A helical minibinder against a bacterial DUF6036 protein

The site on this bacterial DUF6036 domain-containing protein asked a binder to cover hydrophobic side chains, satisfy exposed backbone along its strands, and accommodate both acidic and basic neighbors. The starting design was a 78-residue helical minibinder, and each step was compared with the baseline, the best design up to that point. All structures and effects described here came from a structural model and remain unverified predictions.

Target: MRRPVDPAAVTRLLEALGRHARGPGGVYLTGGATALLLGWRGSTNDVDIKLDPEPDGVFEAIAALKNELDVNIELASPDLFIPELSDWRERSTFVGQFGPLRVFHYDLRAQALAKVARGADRDVSDVRAMLARGLVSREELRAAFESMRPRIIRFPRLDEARFADALARVCALEELT

Starting binder: MREMSDEEIEEMLEKNRDRMDLFYEVYQQLSPAEKREFKREVRKLLPKAGGRSEEMLLQIFEAAIQRVRRAIAKERSQ

The two are predicted to dock like this:
């Protein structure tokens, strides 16, 4: 496993991706990279991204940049593991432009719901931090869950009742401050 | 660069299943038609790779899964 990633490493990676891009595209940060840049984590193990639309030159650069920058980069995002929300692009938050690349935080509702579905202690802690910071609301998460509920059957790894129960538990947690 | 056969692609997926974790499980749950689409996407990505190291093959598999999942989501939202 590579060294933990800090915010400066994420910025260096985005700058390098921008230099390698031969055309326009979108980069959506998710998971620990979002947590780092929005400030509730000090480090992460991976930088998880979605390319949409895929820029020319970036796929080819990733393998070399993993080693050059000592950063584990994965092409992973919430829509691989939970149903996609129809408005995820509108709800994604602009981070900046790096060369021809537009960089965003992937829809925070979807990021939180994917963490709820996984349900590890660290995932629950992340969702609590997002709620406490007002990055998402309990109402937004419930509404987003209900909108995806009919499509959960398409994801054999997901159990609808277990997912609903996990969301209810996270939403019932009291703020500690 | 010689194309990987369907059997070779499946063998490499199985060899790397623990490293792929959730991506491997996503692949296993694809329909036969979707698995064929995955293998087509793998073949499209191979020329971009410049080699077939295990790290590059895993990156190709990750990208191919993202491409297949996008196509599935788009079809179902129409």
């Amino acid at each position: 496993m590579r060294r933990p990633v800090d915010p400066a490493a994420v910025t260096r990676l985005l700058e390098a991706l921008g230099r390698h891009a031969r055309g326009p595209g979108g980069v959506y940060l998710t998971g620990g990279a979002t947590a780092l840049l929005l400030g509730w984590r000090g480090s992460t193990n991976d930088v998880d991204i979605k390319l949409d639309p895929e820029p020319d030159g970036v796929f080819e650069a990733i393998a070399a940049l993993k080693n050059e920058l000592d950063v584990n980069i994965e092409l992973a995002s919430p829509d691989l593991f939970i149903p996609e929300l129809s408005d995820w692009r509108e709800r994604s938050t602009f981070v900046g432009q790096f060369g021809p690349l537009r960089v965003f935080h992937y829809d925070l509702r979807a990021q939180a719901l994917a963490k709820v579905a996984r349900g590890a202690d660290r995932d629950v802690s992340d969702v609590r931090a997002m709620l406490a910071r007002g990055l998402v609301s309990r109402e937004e998460l419930r509404a987003a869950f209900e909108s995806m509920r009919p499509r959960i059957i398409r994801f054999p790894r997901l159990d609808e009742a277990r997912f609903a129960d996990a969301l209810a538990r996270v939403c019932a947690l009291e703020e500690l401050t | 660069m010689r194309e990987m056969s369907d059997e070779e692609i499946e063998e490499m997926l199985e060899k790397n299943r623990d490293r792929m974790d959730l991506f491997y499980e996503v692949y296993q749950q694809l329909s036969p038609a979707e698995k064929r689409e995955f293998k087509r996407e793998v073949r499209k990505l191979l020329p971009k790779a410049g080699g077939r190291s295990e790290e590059m093959l895993l990156q190709i598999f990750e990208a191919a899964i993202q491409r297949v999942r996008r196509a599935i989501a788009k079809e179902r939202s129409q």

The first step was E62Y, and predicted binding deteriorated sharply. Binder E62, on helix 4, had hydrogen-bonded to the backbone of target L75 while lying close to the like charge of target E74. Tyrosine gave no reliable pose to inspect, though its ring may have been too bulky against this strand.

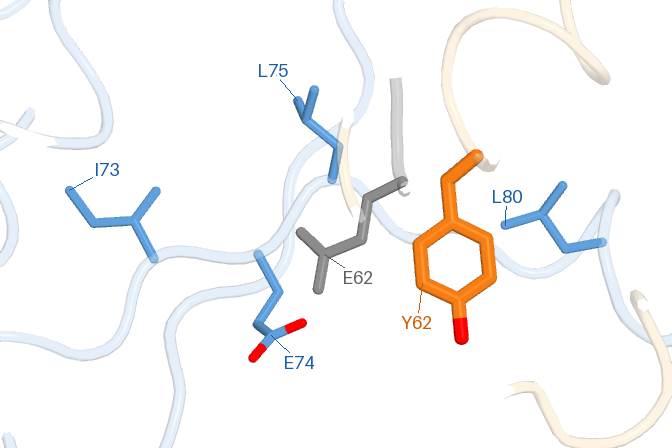
E62Y near target E74 and L75, with the old side chain in gray, the new one in orange and target residues in blue. Only one of the repeated predictions is pictured each time, with dashes for its possible hydrogen bonds; some don't hold up in repeat predictions, and the text doesn't count them.

Q66N took predicted binding down from the baseline. Binder Q66, a turn further along helix 4, had hydrogen-bonded to the backbone of target I49 and L75. The variant could not be placed with confidence, but asparagine, one methylene shorter, plausibly lacked the reach.

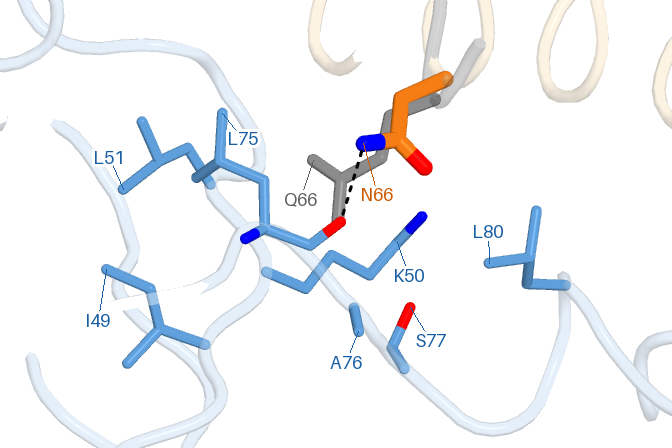
Q66N among target I49, K50, L51 and L75.

In the E62Q variant, the modelled interaction was strengthened. Glutamine kept the hydrogen bond to the target L75 backbone, packed against that residue and added a hydrogen bond to target E74. The amide probably relieved charge repulsion while preserving glutamate's shape. E62Q entered the baseline.

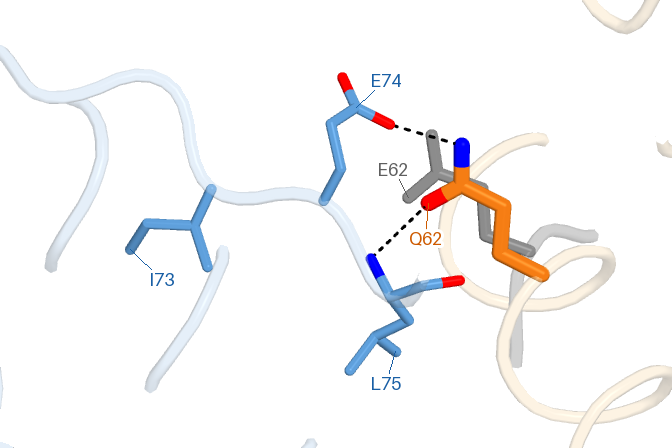
E62Q beside target E74 and L75.

With Q59L, predicted binding improved greatly. Binder Q59, on helix 4, had hydrogen-bonded to the backbone of target F59 and A63. Leucine gave up those bonds and packed against target F59, I62, A63 and L75, a hydrophobic patch that apparently preferred a nonpolar partner. Binder Q62 now packed against target E74 instead of hydrogen-bonding to it, and binder K48 gained a salt bridge to target E60. Q59L was carried forward.

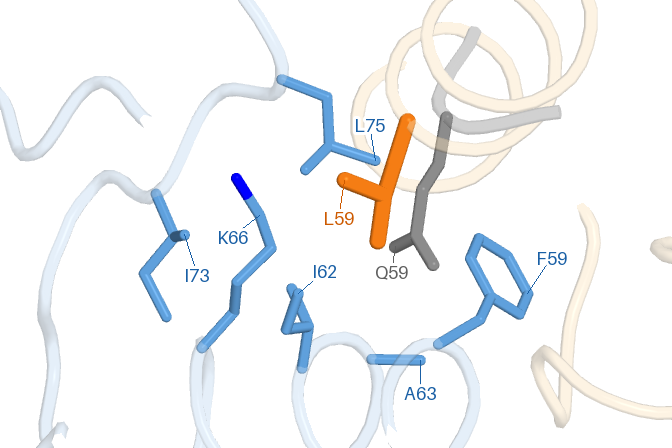
Q59L among target F59, I62, A63 and L75.

Q66Y lowered predicted binding. Binder Q66 had been hydrogen-bonding to the backbone of target I49, L51 and L75. Tyrosine kept the L75 bond but turned toward target S77, D79 and L80, and binder helix 2 lost some packing. On this baseline, the new contacts seemingly did not repay those losses.

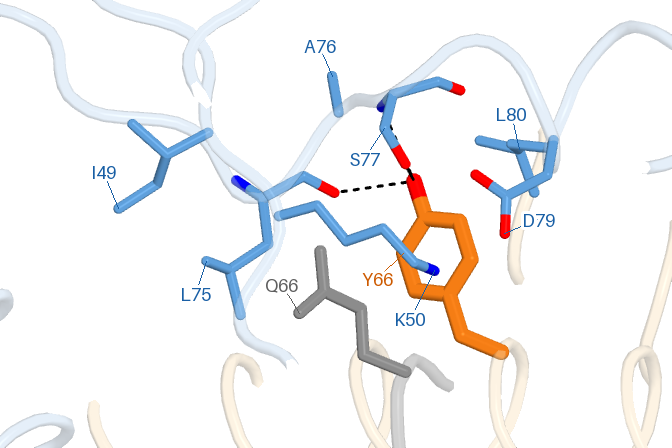
Q66Y with target I49, L75, S77, D79 and L80.

In the D21F variant, the computed interaction was weakened. Binder D21, in the loop before helix 2, had formed a salt bridge with target R157. Phenylalanine only packed against the arginine, probably a poor trade for a complementary charge, and binder L22 lost touch with target L80.

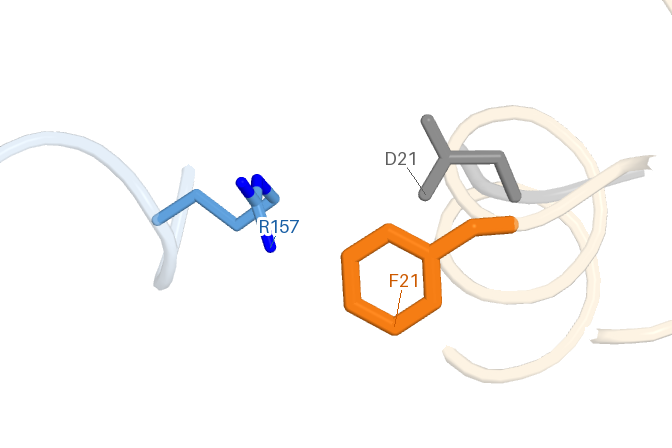
D21F next to target R157.

With E25R/L59M, predicted binding deteriorated severely. On binder helix 2, R25 replaced a salt bridge to target R157 with a like-charge encounter, and the bridge from binder D21 went too. Binder M59 stayed on the hydrophobic patch but no longer reached target L75. I suspect the charge reversal, although neither mutation was tried alone.

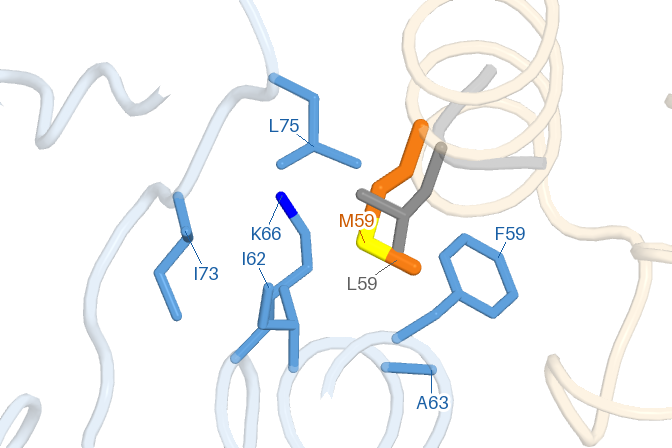
L59M with target F59, I62, A63 and L75.

L59W left predicted binding about level. Tryptophan covered the same patch as leucine, added packing on target K66 and hydrogen-bonded to the target F59 backbone. Losses elsewhere, including the salt bridge from binder K48, may have offset those gains. Leucine stayed.

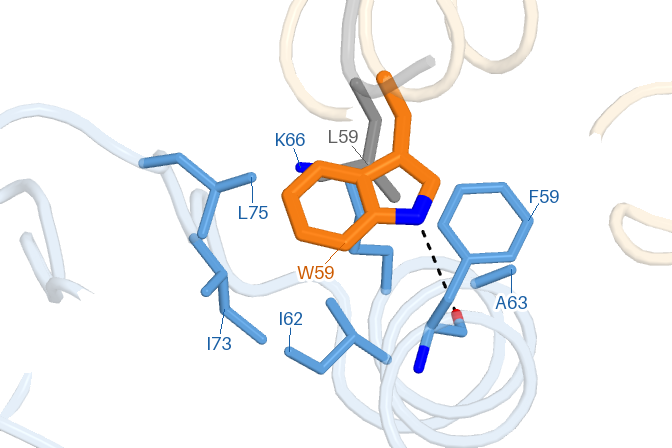
L59W against target F59, I62, A63, K66 and L75.

In the R69Y/R70L variant, the modelled interaction was greatly weakened. On binder helix 4, R69 had hydrogen-bonded to the target D79 backbone, while R70 only grazed target D52 and P53. In the new pose, Y69 met target R154 and F155, and L70 lay against target D79 and E84. Removing both arginines from this acidic neighborhood may have unseated the helix, but their contributions could not be separated.

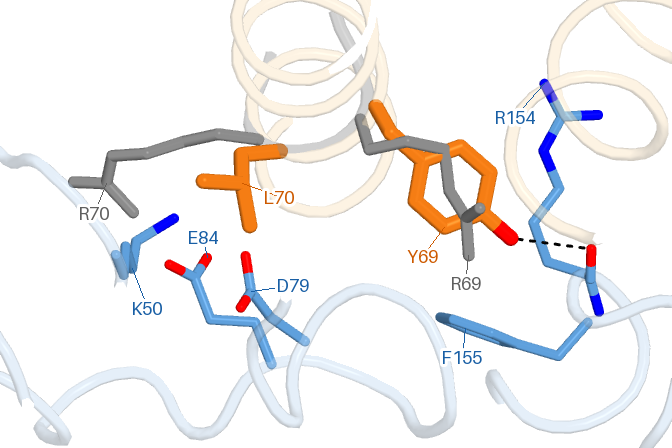
R69Y/R70L with target D79, E84, R154 and F155, the old binder laid onto the new pose.

With E55K/I65A, both on helix 4, predicted binding deteriorated. Binder E55 had formed salt bridges with target R2 and K66, whereas lysine paired with target D70. Binder position 65 only brushed target L80 before and after. Placing lysine near basic residues may have been costly, though the alanine could have contributed.

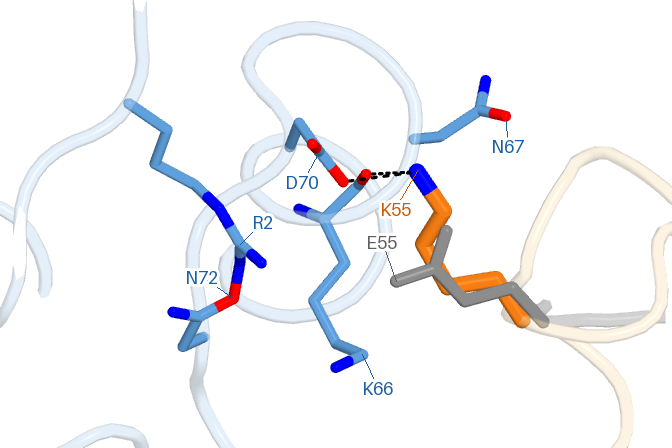
E55K with target R2, K66 and D70.

L22I/F23H, on helix 2, took predicted binding up. Binder I22 kept leucine's contacts with target L80, F81 and R157. Binder H23 packed on target A76 and L80 as phenylalanine had, and added a hydrogen bond to the target L75 backbone, while binder Q66 lost its own bond there. A ring able both to pack and to hydrogen-bond may suit this spot, but the gain belonged to the pair, and both joined the baseline.

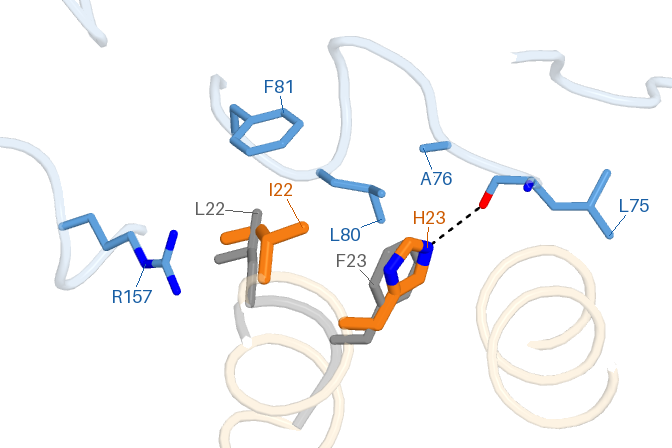
L22I/F23H against target L75, A76, L80, F81 and R157.

In the K48R variant, the computed interaction was essentially preserved. On binder helix 3, arginine packed on target F59 and E60 as lysine did, and restored the E60 salt bridge lost in the previous step. That bridge appeared to be worth little, and lysine was retained.

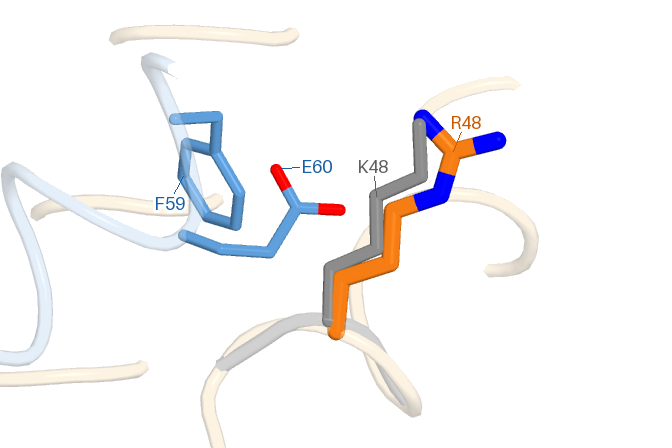
K48R beside target F59 and E60.

With E55D/Q66Y, predicted binding persisted about unchanged. The shorter binder D55 lost the salt bridge to target K66. Binder Y66 exchanged backbone bonds to target I49 and L51 for hydrogen bonds to target S77 and packing on K50, L75, A76 and L80, while binder R69 gained a salt bridge to target D79. Gains and losses may have balanced, and neither mutation was kept.

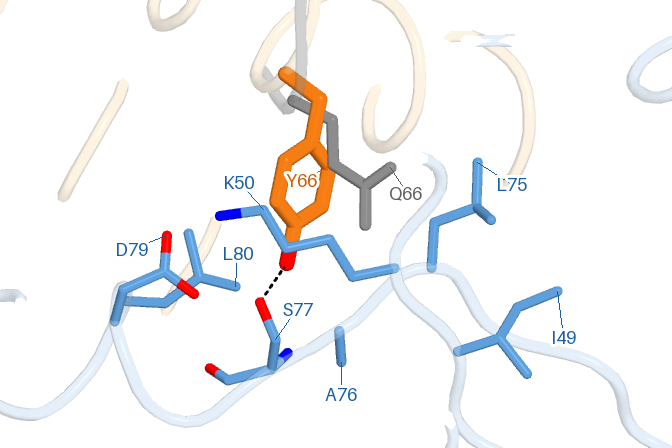
Q66Y with target K50, L75, A76, S77 and L80.

Q66Y/R67H sent predicted binding far below the baseline. Binder Y66 again reached target S77 and L80. Next to it on helix 4, H67 replaced arginine's salt bridge to target E54 with a hydrogen bond and packing, and binder R70 lost its bridge to the same glutamate. This suggested that charge pairing at target E54 mattered.

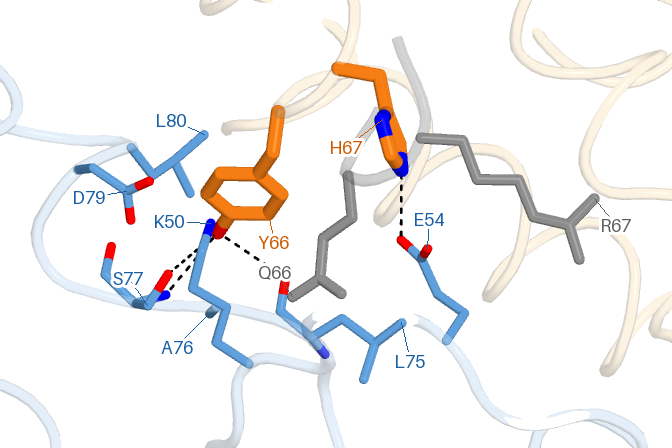
Q66Y/R67H with target E54, L75, S77 and L80.

In the variant with R67H alone, the modelled interaction was greatly weakened. The salt bridge to target E54 disappeared, and histidine, shorter and mostly neutral, made no stable contact with the target. This mutation was therefore enough to account for the previous step's drop.

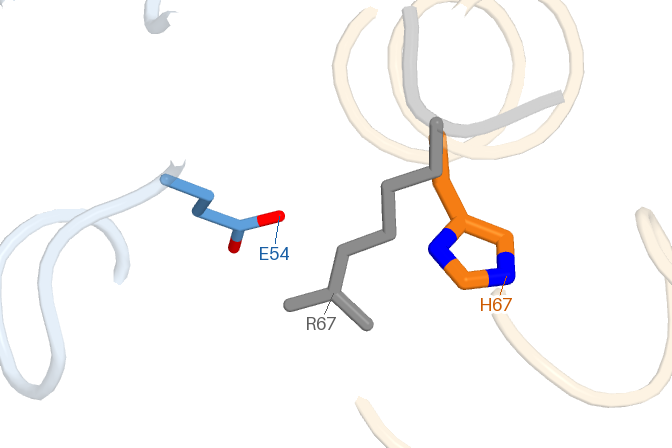
R67H near target E54.

With Q66Y/R70E, predicted binding held roughly steady. Binder R70 had bridged to target E54 and hydrogen-bonded to the target L51 backbone; glutamate lost both and sat near the like charge of target D52. Binder Y66 bonded to target S77 and packed broadly, and binder R69 and K48 gained salt bridges to target D79 and E60, which may have compensated. The baseline stood.

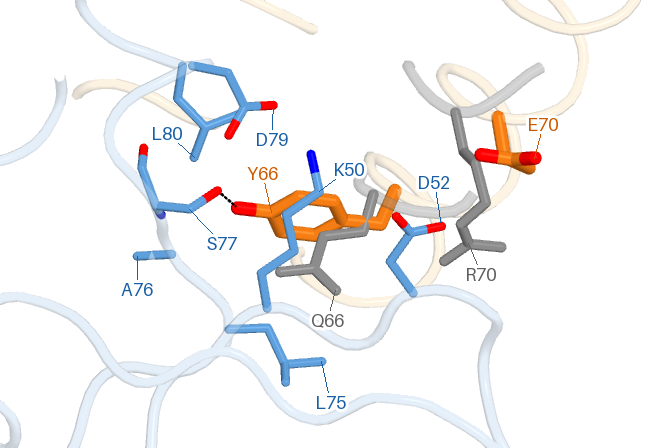
Q66Y/R70E with target K50, D52, L75, S77 and L80.

The best design overall carried L22I/F23H/Q59L/E62Q. It was predicted to bind far better than the start, with a confidently modelled interface.

Final binder: MREMSDEEIEEMLEKNRDRMDIHYEVYQQLSPAEKREFKREVRKLLPKAGGRSEEMLLLIFQAAIQRVRRAIAKERSQ

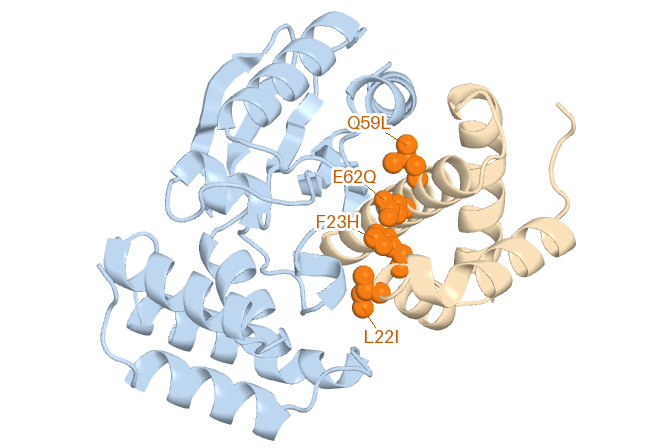
The final complex, with the target in pale blue, the binder in pale orange and side chains that differ from the start as orange spheres.

For this target, the predictions favored a hydrophobic side chain at binder 59 over target F59, I62, A63 and L75, with leucine sufficient and tryptophan no better. Along the target's strands they favored glutamine at binder 62 and 66, long enough to reach the backbone without bringing charge. Tyrosine at 66 broke even only on the later baseline and alongside certain other mutations. Arginine at binder 67, paired with target E54, appeared more important than arginine at 70, while either lysine or arginine served at 48. Around target L80 and R157, the preferred arrangement was binder I22 and H23 together, flanked by acidic residues at 21 and 25.

The predictions argued against tyrosine or glutamate at binder 62, asparagine at 66, histidine at 67 and phenylalanine at 21. Less certainly, since these came only in paired mutations, they also discouraged positive charge at binder 25 or 55 and replacing both arginines at 69 and 70 with hydrophobic residues.